The target was an ABM domain-containing protein from Pseudomonadaceae.

Target sequence (residues cited without a prefix): MNQAVRVVALLQAREGRAAEVERLLLACVQPSRAEDGCLSYVLHRSLDEAGRFVFVERWADRDAIERHRRMPHYRAMADAVADLLADRQVFLLEELPAASLSPVDPEPTRPHEE

Starting antibody Fv (heavy chain H:, light chain L:, each numbered sequentially): VH: QVQLQESGPGLVKPSETLSLTCTVSGFSVSDYSHHWVRQAPGKGLEWLGVIEDDGDTSYNTPFTSRLTISVDTSKNQFSLKLSSVTAADTAVYYCARQRNGALDHWGQGTLVTVSS VL: EIVLTQSPDFQSVTPKEKVTITCRASQSIEVFLHWYQQKPDQSPKLLIKHAITLESGIPSRFSGSGSGTDFTLTINSLEAEDAATYYCQQSYEKPWTFGQGTKLEIK

In silico complex, binder last:
């Protein structure tokens, strides 16, 4: 196994659509957890911002993420929420080990698309 | 106002190509995915296929060799061509817009009869 | 392909009664099930999307429930104008499919 990839997806529901968005995003959780290569897949609601949702995910590799984005449950969810979101950002991340220090902190890689 | 309107010949001869156009207004045809659905007389609804907002198409299994759906953004239209028609293709044909995963607006429908 | 089976095929009902129509999917479609109403000589009209969400402009006597494989459309206190054929439809995966329809008539 090369390296696990972490994903953070930030989603903002349009005003008045938060309950609808939450339900549609939740429908994706269990099917995504069942995919080969899904290590964890957790939906969160913001405690501070109304209508803000966050997926925190771990995948075996980038190929697993590409397969995930082609799955029926992902596509059905993405299509269903397209007009209900005011904003969406997706970050593909590598973890920085706490014991790893250098004279100059390395700049983390920040993906800008999903 | 969101509107969809089917147009095309109401009579088509067997073995020929059925050709229909859906003219949309109140929105740009390129902003949504669009579907064709038909209904044989006295029967239920049958999904034919879709053209996605990015131009990709998907067709129902029985029609993959005979059906073409296309879009003309300059005319705000999308179209259906169904080749090699038979009497079994006699139906009311509907165009419909997809929004939030559902077919939220439909045309009035146009009857196409396949007869010699 | 995903088969949707509605029950009943036909129902004759009295005004002001509660009507229940079911739709069963051959595999889980999660919440991606929609309901349409088609009156005679008219095009279908979207009533409910994603199993439970009432479309704008649809009377509140219509409601939907269910997830996975079993779904229900309910009409509370039926009105004469509700005489129509009702279809369920799944958008979970292509090809999209419709149920065979449930025809409601008013006694």
């Amino acid at each position: 196994m090369n390296q696990a990839v972490r994903v953070v997806a930030l989603l903002q529901a349009r005003e008045g659509r938060a309950a609808e968005v939450e339900r549609l995003l939740l429908a994706c959780v269990q099917p995504s957890r069942a995919e080969d290569g899904c290590l964890s897949y957790v939906l969160h609601r913001s405690l501070d911002e109304a209508g803000r949702f966050v997926f925190v995910e771990r995948w075996a590799d980038r190929d697993a993420i590409e397969r995930h984005r082609r799955m029926p449950h992902y596509r059905a969810m993405a299509d269903a929420v397209a007009d209900l979101l005011a904003d969406r950002q997706v970050f593909l991340l590598e973890e920085l080990p706490a014991a790893s220090l250098s004279p100059v902190d390395p700049e983390p890689t920040r993906p800008h698309e999903e | 106002q969101v509107q969809l309107q089917e147009s095309g010949p109401g009579l088509v001869k067997p073995s020929e190509t059925l050709s229909l156009t859906c003219t949309v207004s109140g929105f740009s045809v390129s902003d949504y995915s669009h579907h064709w659905v038909r209904q044989a007389p006295g029967k239920g609804l049958e999904w034919l296929g879709v053209i996605e907002d990015d131009g990709d198409t998907s067709y129902n299994t029985p029609f993959t060799s005979r059906l073409t759906i296309s879009v003309d953004t300059s005319k705000n239209q999308f179209s259906l061509k169904l080749s090699s028609v038979t009497a079994a293709d006699t139906a009311v044909y509907y165009c419909a817009r997809q929004r939030n995963g559902a077919l939220d607006h439909w045309g009035q429908g146009t009857l196409v009869t396949v007869s010699s | 392909e995903i088969v949707l089976t509605q029950s009943p095929d036909f129902q004759s009902v009295t005004p002001k009664e509660k009507v229940t129509i079911t739709c069963r999917a051959s595999q889980s479609i999660e919440v991606f099930l929609h309901w349409y109403q088609q009156k005679p000589d008219q095009s279908p009209k979207l009533l409910i999307k994603h199993a439970i969400t009432l479309e704008s402009g649809i009377p509140s006597r219509f409601s939907g429930s269910g997830s996975g494989t079993d779904f229900t459309l309910t009409i509370n206190s039926l009105e004469a104008e509700d005489a129509a054929t009702y279809y369920c439809q799944q958008s979970y995966e292509k090809p999209w499919t419709f149920g065979q329809g449930t025809k409601l008539e008013i006694k």

All structures and binding effects described here were predicted by computation, not measured.

Step 1 paired H:G101K with L:T53D, and the substitutions sharply reduced predicted affinity for the target. H:G101, in CDR-H3, had hydrogen-bonded to D79 through its backbone, while L:T53, in CDR-L2, had only grazed E20 and R23. The variant could not be placed reliably on the target. Lysine may have lacked room, or aspartate may have repelled E20.

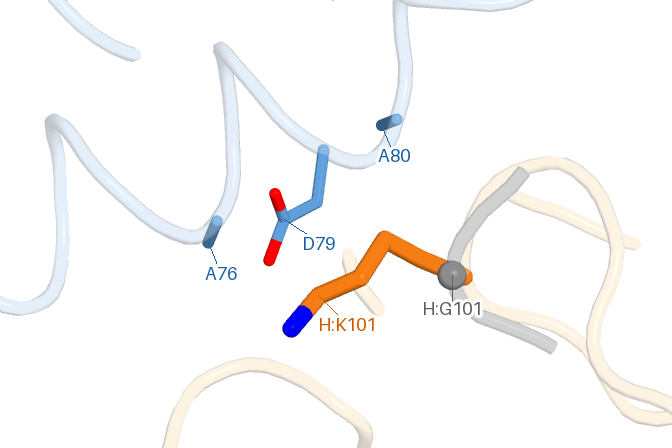
H:G101K beside A76, D79 and A80, with the old side chain in gray, the new one in orange and target residues in blue. Each close-up shows one of several predicted models, with close polar atoms joined by dashes; only those that persist from model to model count as bonds in the text.

Once L:K49W and L:Y92I were made in step 2, the modelled interaction was severely undermined. Framework residue L:K49 had sat near the like-charged R17, and L:Y92, in CDR-L3, had rested against P72 and H73. No convincing binding mode emerged. Any relief of repulsion was perhaps outweighed by the bulk of tryptophan or the loss of the tyrosine ring.

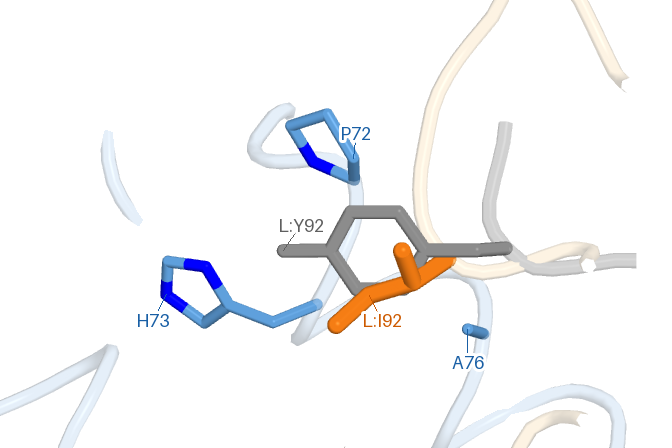
L:Y92I with target residues P72, H73 and A76.

Step 3 combined L:V31Y and L:H50W, which I read as a large loss for predicted binding. L:V31, in CDR-L1, had touched A27. L:H50, in CDR-L2, had lain against L24 and A80, its backbone hydrogen-bonded to R23. The variant's placement was uncertain, possibly because the larger rings could not fit against the target's helices.

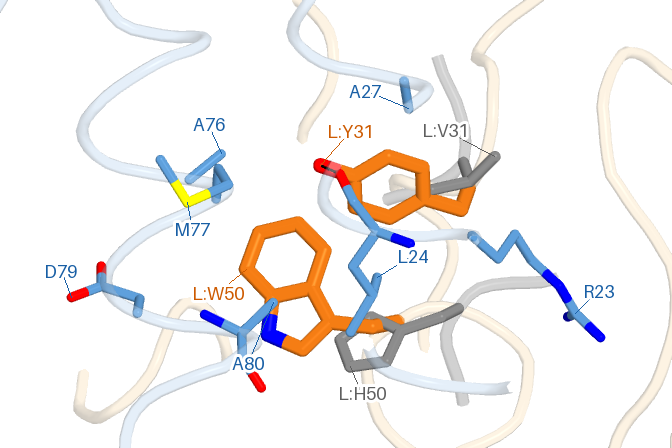
L:H50W and L:V31Y near target residues R23, L24, A27 and A80.

In step 4, H:N100A with L:E93F was predicted to leave binding about unchanged. Alanine gave up the hydrogen bond from H:N100 to the A80 backbone, and the neighboring H:G101 lost its bond to D79. Phenylalanine leaned on P72 as glutamate had. New packing of L:F32 against A27 and L:Y92 against A76 may have offset the losses. Neither edit was kept.

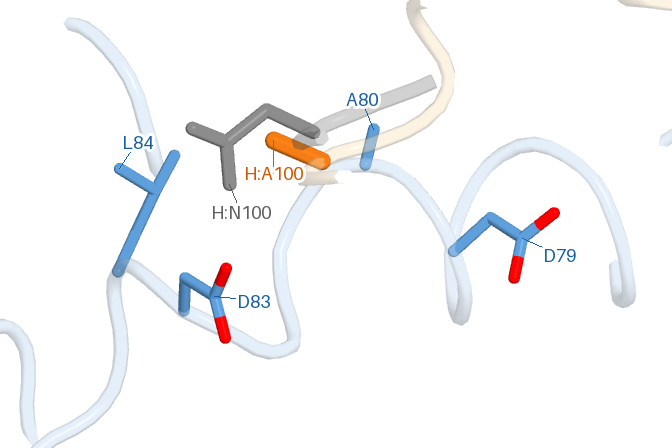
H:N100A with target residues D79, A80, D83 and L84.

The L:S91E substitution in step 5 reduced predicted affinity. This CDR-L3 serine had only brushed A76, and the variant gave no dependable model of the complex. A longer, negatively charged side chain may have been a poor match for a helix that also carried D79.

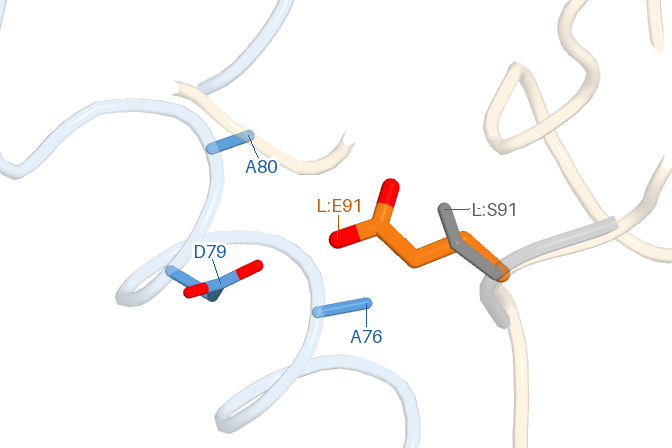
L:S91E overlaid on the earlier design's pose, near target residues A76, D79 and A80.

Once H:R99K was made in step 6, the modelled interaction stayed about as strong as before. The CDR-H3 arginine had formed a salt bridge with D83, whereas lysine simply rested against it. The hydrogen bonds from H:N100 to A80 and H:G101 to D79 also disappeared, suggesting that these polar contacts contributed little overall. The starting Fv remained the best design so far.

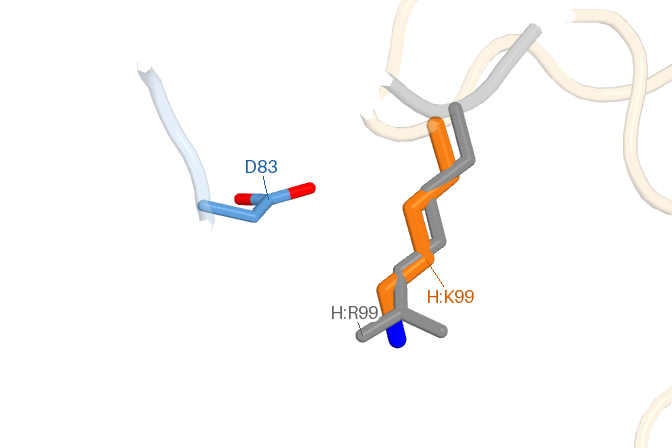
H:R99K beside target residue D83.

Step 7 tried H:R99Y, which I took as a gain for predicted binding. Tyrosine replaced the salt bridge with packing against D83, and the H:N100 backbone gained a hydrogen bond to that residue. Meanwhile, D79 lost its bonds to H:Q98 and H:G101 and came near the like-charged H:E52. The ring may have seated the loop well enough to cover those costs. This became the best design so far.

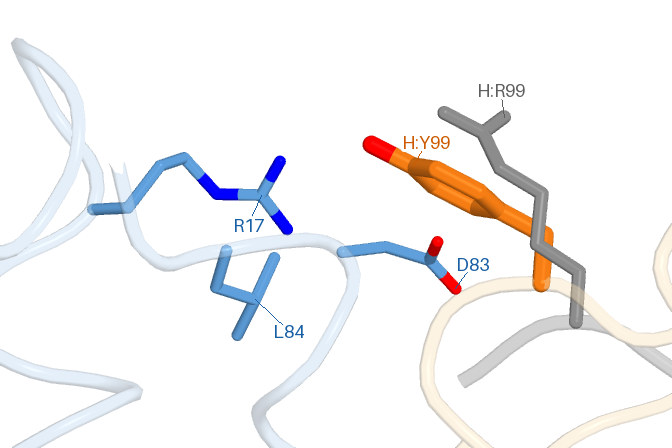
H:R99Y with target residues R17, D83 and L84.

In step 8, H:N100L was predicted to weaken binding greatly. With H:Y99 in place, the asparagine had hydrogen-bonded to R17, E20 and the A80 backbone, bonded to D83 through its own backbone, and touched L84. Leucine merely lay against D83. Its bulky, nonpolar side chain could make no hydrogen bonds and probably fitted this polar site badly.

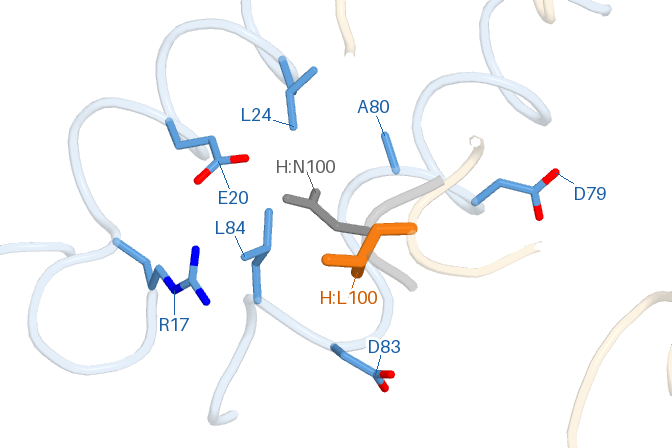
H:N100L among target residues R17, E20, A80, D83 and L84.

The H:N100S and L:V31I substitutions in step 9 enhanced predicted affinity. Serine lost the bonds to R17 and E20 but preserved those to A80 and D83, along with the L84 contact. Where valine had by now been touching R23 alone, isoleucine also reached L24 and A27. Elsewhere, H:Y99 met L84 and L:K49 formed a salt bridge with E20. Broader nonpolar packing plausibly helped, though neither edit was tested alone. Both were carried forward.

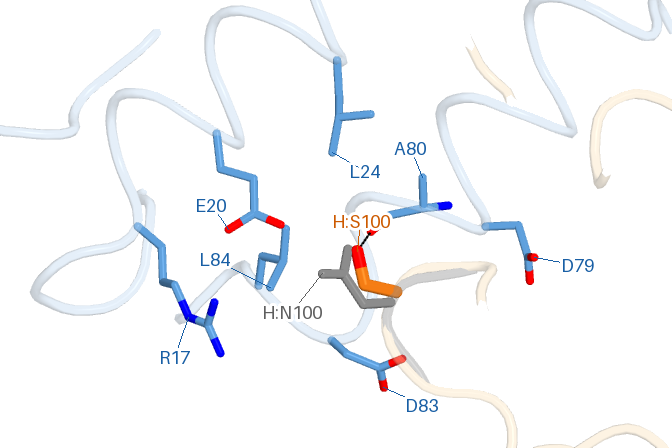
H:N100S among target residues R17, E20, A80, D83 and L84.

Once H:Q98R and L:K49R were made in step 10, the modelled interaction was strengthened. H:R98, in CDR-H3, only skimmed D79 and D83, as glutamine had. L:R49 lost both the unfavorable approach to R17 and the salt bridge with E20, which it now scarcely reached. Extra positive charge near the aspartates may have helped, but the contacts did not explain the gain. The pair joined the best design so far.

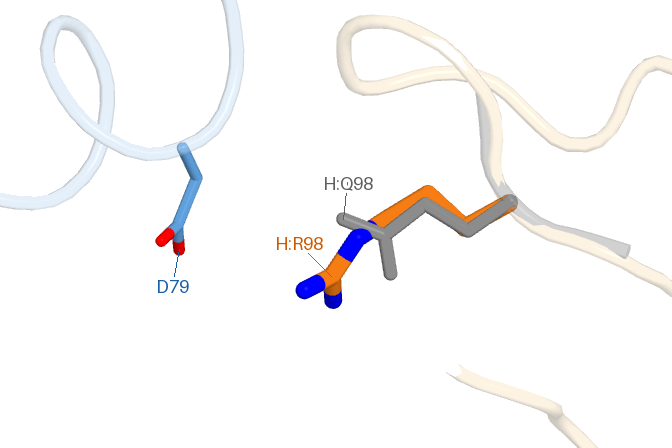
H:Q98R beside target residue D79.

Step 11 brought L:F32L with L:A51G, in my reading a major loss for predicted binding. The CDR-L1 phenylalanine had spanned A27, A76 and M77, but leucine reached only A76. Glycine lost the faint contact that L:A51, in CDR-L2, had made with R23. Removing a ring that bridged target helices seemed the likelier cause, although glycine could also have loosened its loop.

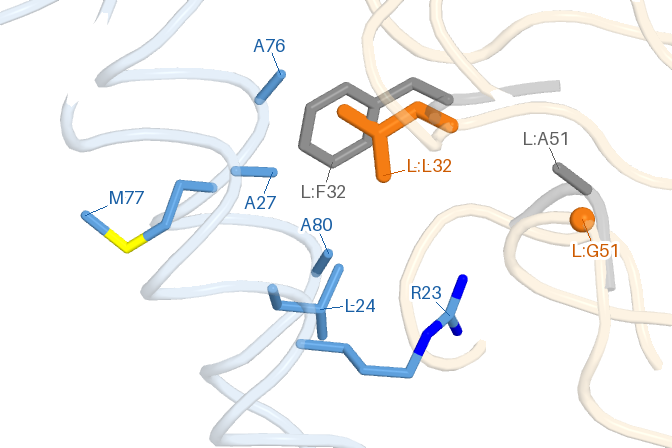
L:F32L and L:A51G near target residues R23, A27, A76 and M77.

In step 12, H:Y99L with L:A51R was predicted to weaken binding considerably. Tyrosine had hydrogen-bonded to R17 and covered D83 and L84, while leucine retained only D83. Arginine, like alanine, hardly touched R23. H:S100 lost its bond to A80, and R23 lost its packing with L:I31 and its bond with L:H50. The disturbance involved both chains and could not be assigned to either edit.

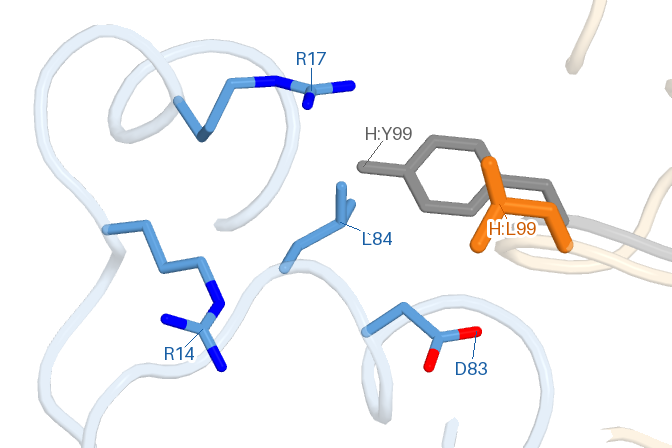
H:Y99L with target residues R14, R17, D83 and L84.

The H:Y99R reversion in step 13 reduced predicted affinity. Arginine restored the salt bridge with D83, but gave up L84 and put a positive charge beside R17, formerly a hydrogen-bond partner. H:S100 gained a bond to D83 and lost the one to A80. As in step 7, a neutral ring appeared to suit this mixed patch better than a charge.

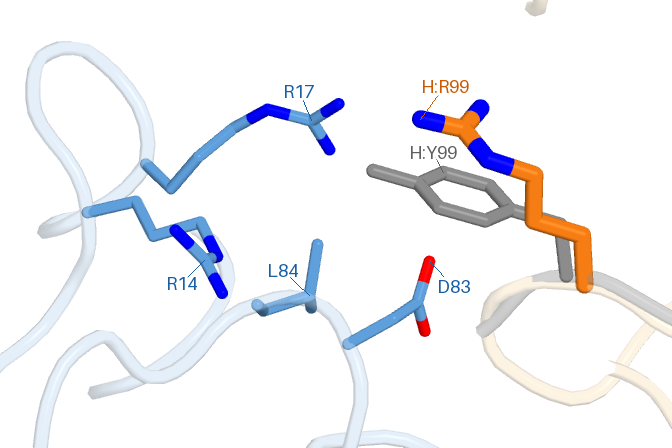
H:Y99R with target residues R14, R17, D83 and L84.

Once H:Y99H and L:Y92L were made in step 14, the modelled interaction was badly undermined. Histidine touched and hydrogen-bonded to D83 but missed R17 and L84, while leucine held P72 and let go of H73. H:S100 lost its bonds to A80 and D83, although H:G101 regained its bond to D79. Either smaller side chain may have lacked the reach of tyrosine.

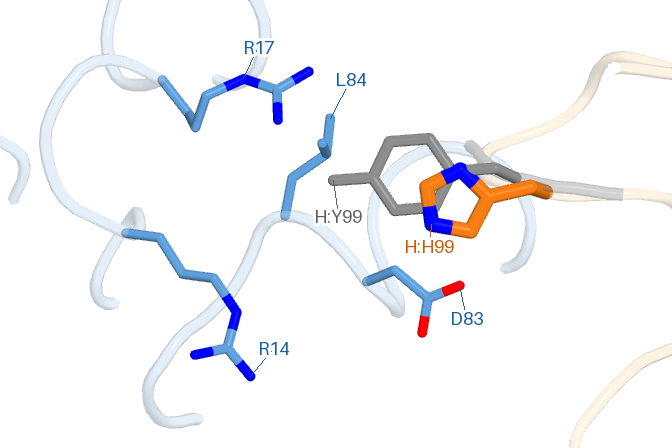
H:Y99H with target residues R14, R17, D83 and L84.

Step 15 tested L:I31N, which I saw as a large loss for predicted binding. Isoleucine had nestled against R23, L24 and A27, and with asparagine no trustworthy bound arrangement was found. Since the two are similar in size, the likely problem was a polar amide on a largely nonpolar surface.

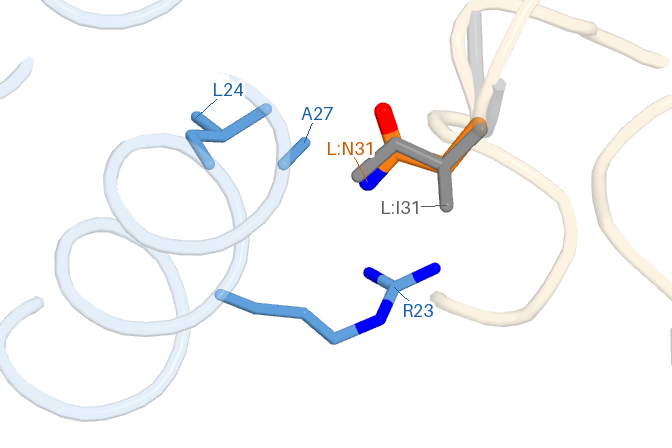
L:I31N overlaid on the earlier design's pose, near target residues R23, L24 and A27.

In step 16, L:Y92N was predicted to weaken binding. Tyrosine had lain against P72 and H73, whereas asparagine made only glancing contact with P72 and A76. H:Y99 also slipped off L84. This single edit suggested that the ring's broad surface mattered, in line with steps 2 and 14.

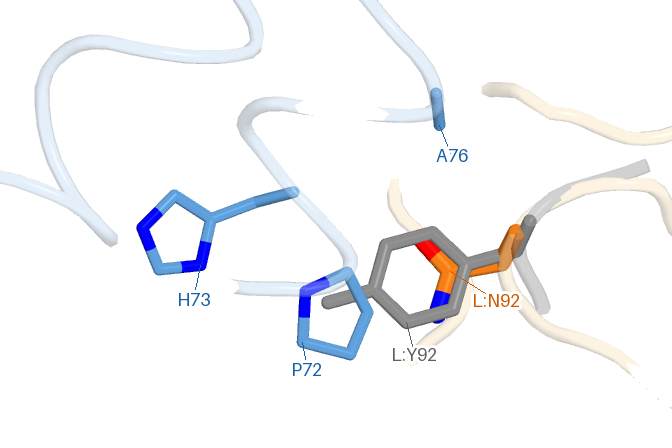
L:Y92N with target residues P72, H73 and A76.

The best design overall came from step 10 and carried H:Q98R, H:R99Y, H:N100S, L:V31I and L:K49R. It was predicted to bind far better than the starting Fv, and its interface was modelled with confidence.

Final sequence: VH: QVQLQESGPGLVKPSETLSLTCTVSGFSVSDYSHHWVRQAPGKGLEWLGVIEDDGDTSYNTPFTSRLTISVDTSKNQFSLKLSSVTAADTAVYYCARRYSGALDHWGQGTLVTVSS VL: EIVLTQSPDFQSVTPKEKVTITCRASQSIEIFLHWYQQKPDQSPKLLIRHAITLESGIPSRFSGSGSGTDFTLTINSLEAEDAATYYCQQSYEKPWTFGQGTKLEIK

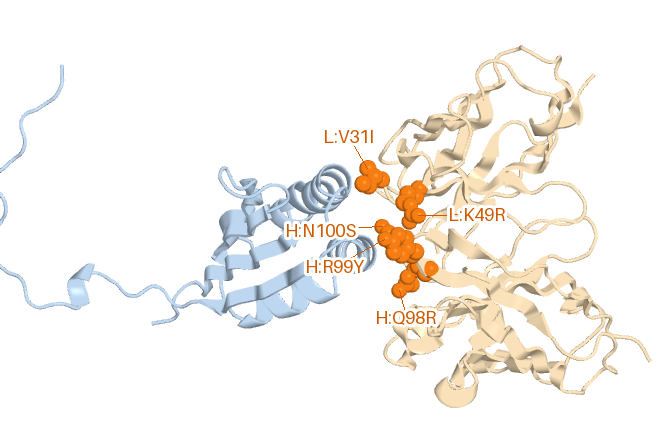
The whole final complex, with the target in pale blue, the binder in pale orange and side chains that differ from the start as orange spheres.

The predictions favored a binder that laid aromatic and nonpolar side chains along the target's helices and anchored CDR-H3 with hydrogen bonds. On the heavy chain, that meant H:Y99, reaching R17 while covering D83 and L84, and a small polar residue such as H:S100 at the A80 backbone. On the light chain, it meant hydrophobic L:I31 against R23, L24 and A27, aromatic L:F32 across A27, A76 and M77, and aromatic L:Y92 on P72 and H73, with L:H50 and L:I52 holding R23. H:R98 and L:R49 were favored as a pair, despite little direct contact.

The models disfavored leucine in place of H:S100, asparagine in place of L:I31 or L:Y92, glutamate at L:S91, and trading H:Y99 for an arginine salt bridge. On the weaker evidence of paired edits, they also argued against shrinking L:F32 or putting bulky side chains at H:G101, L:I31 and L:H50.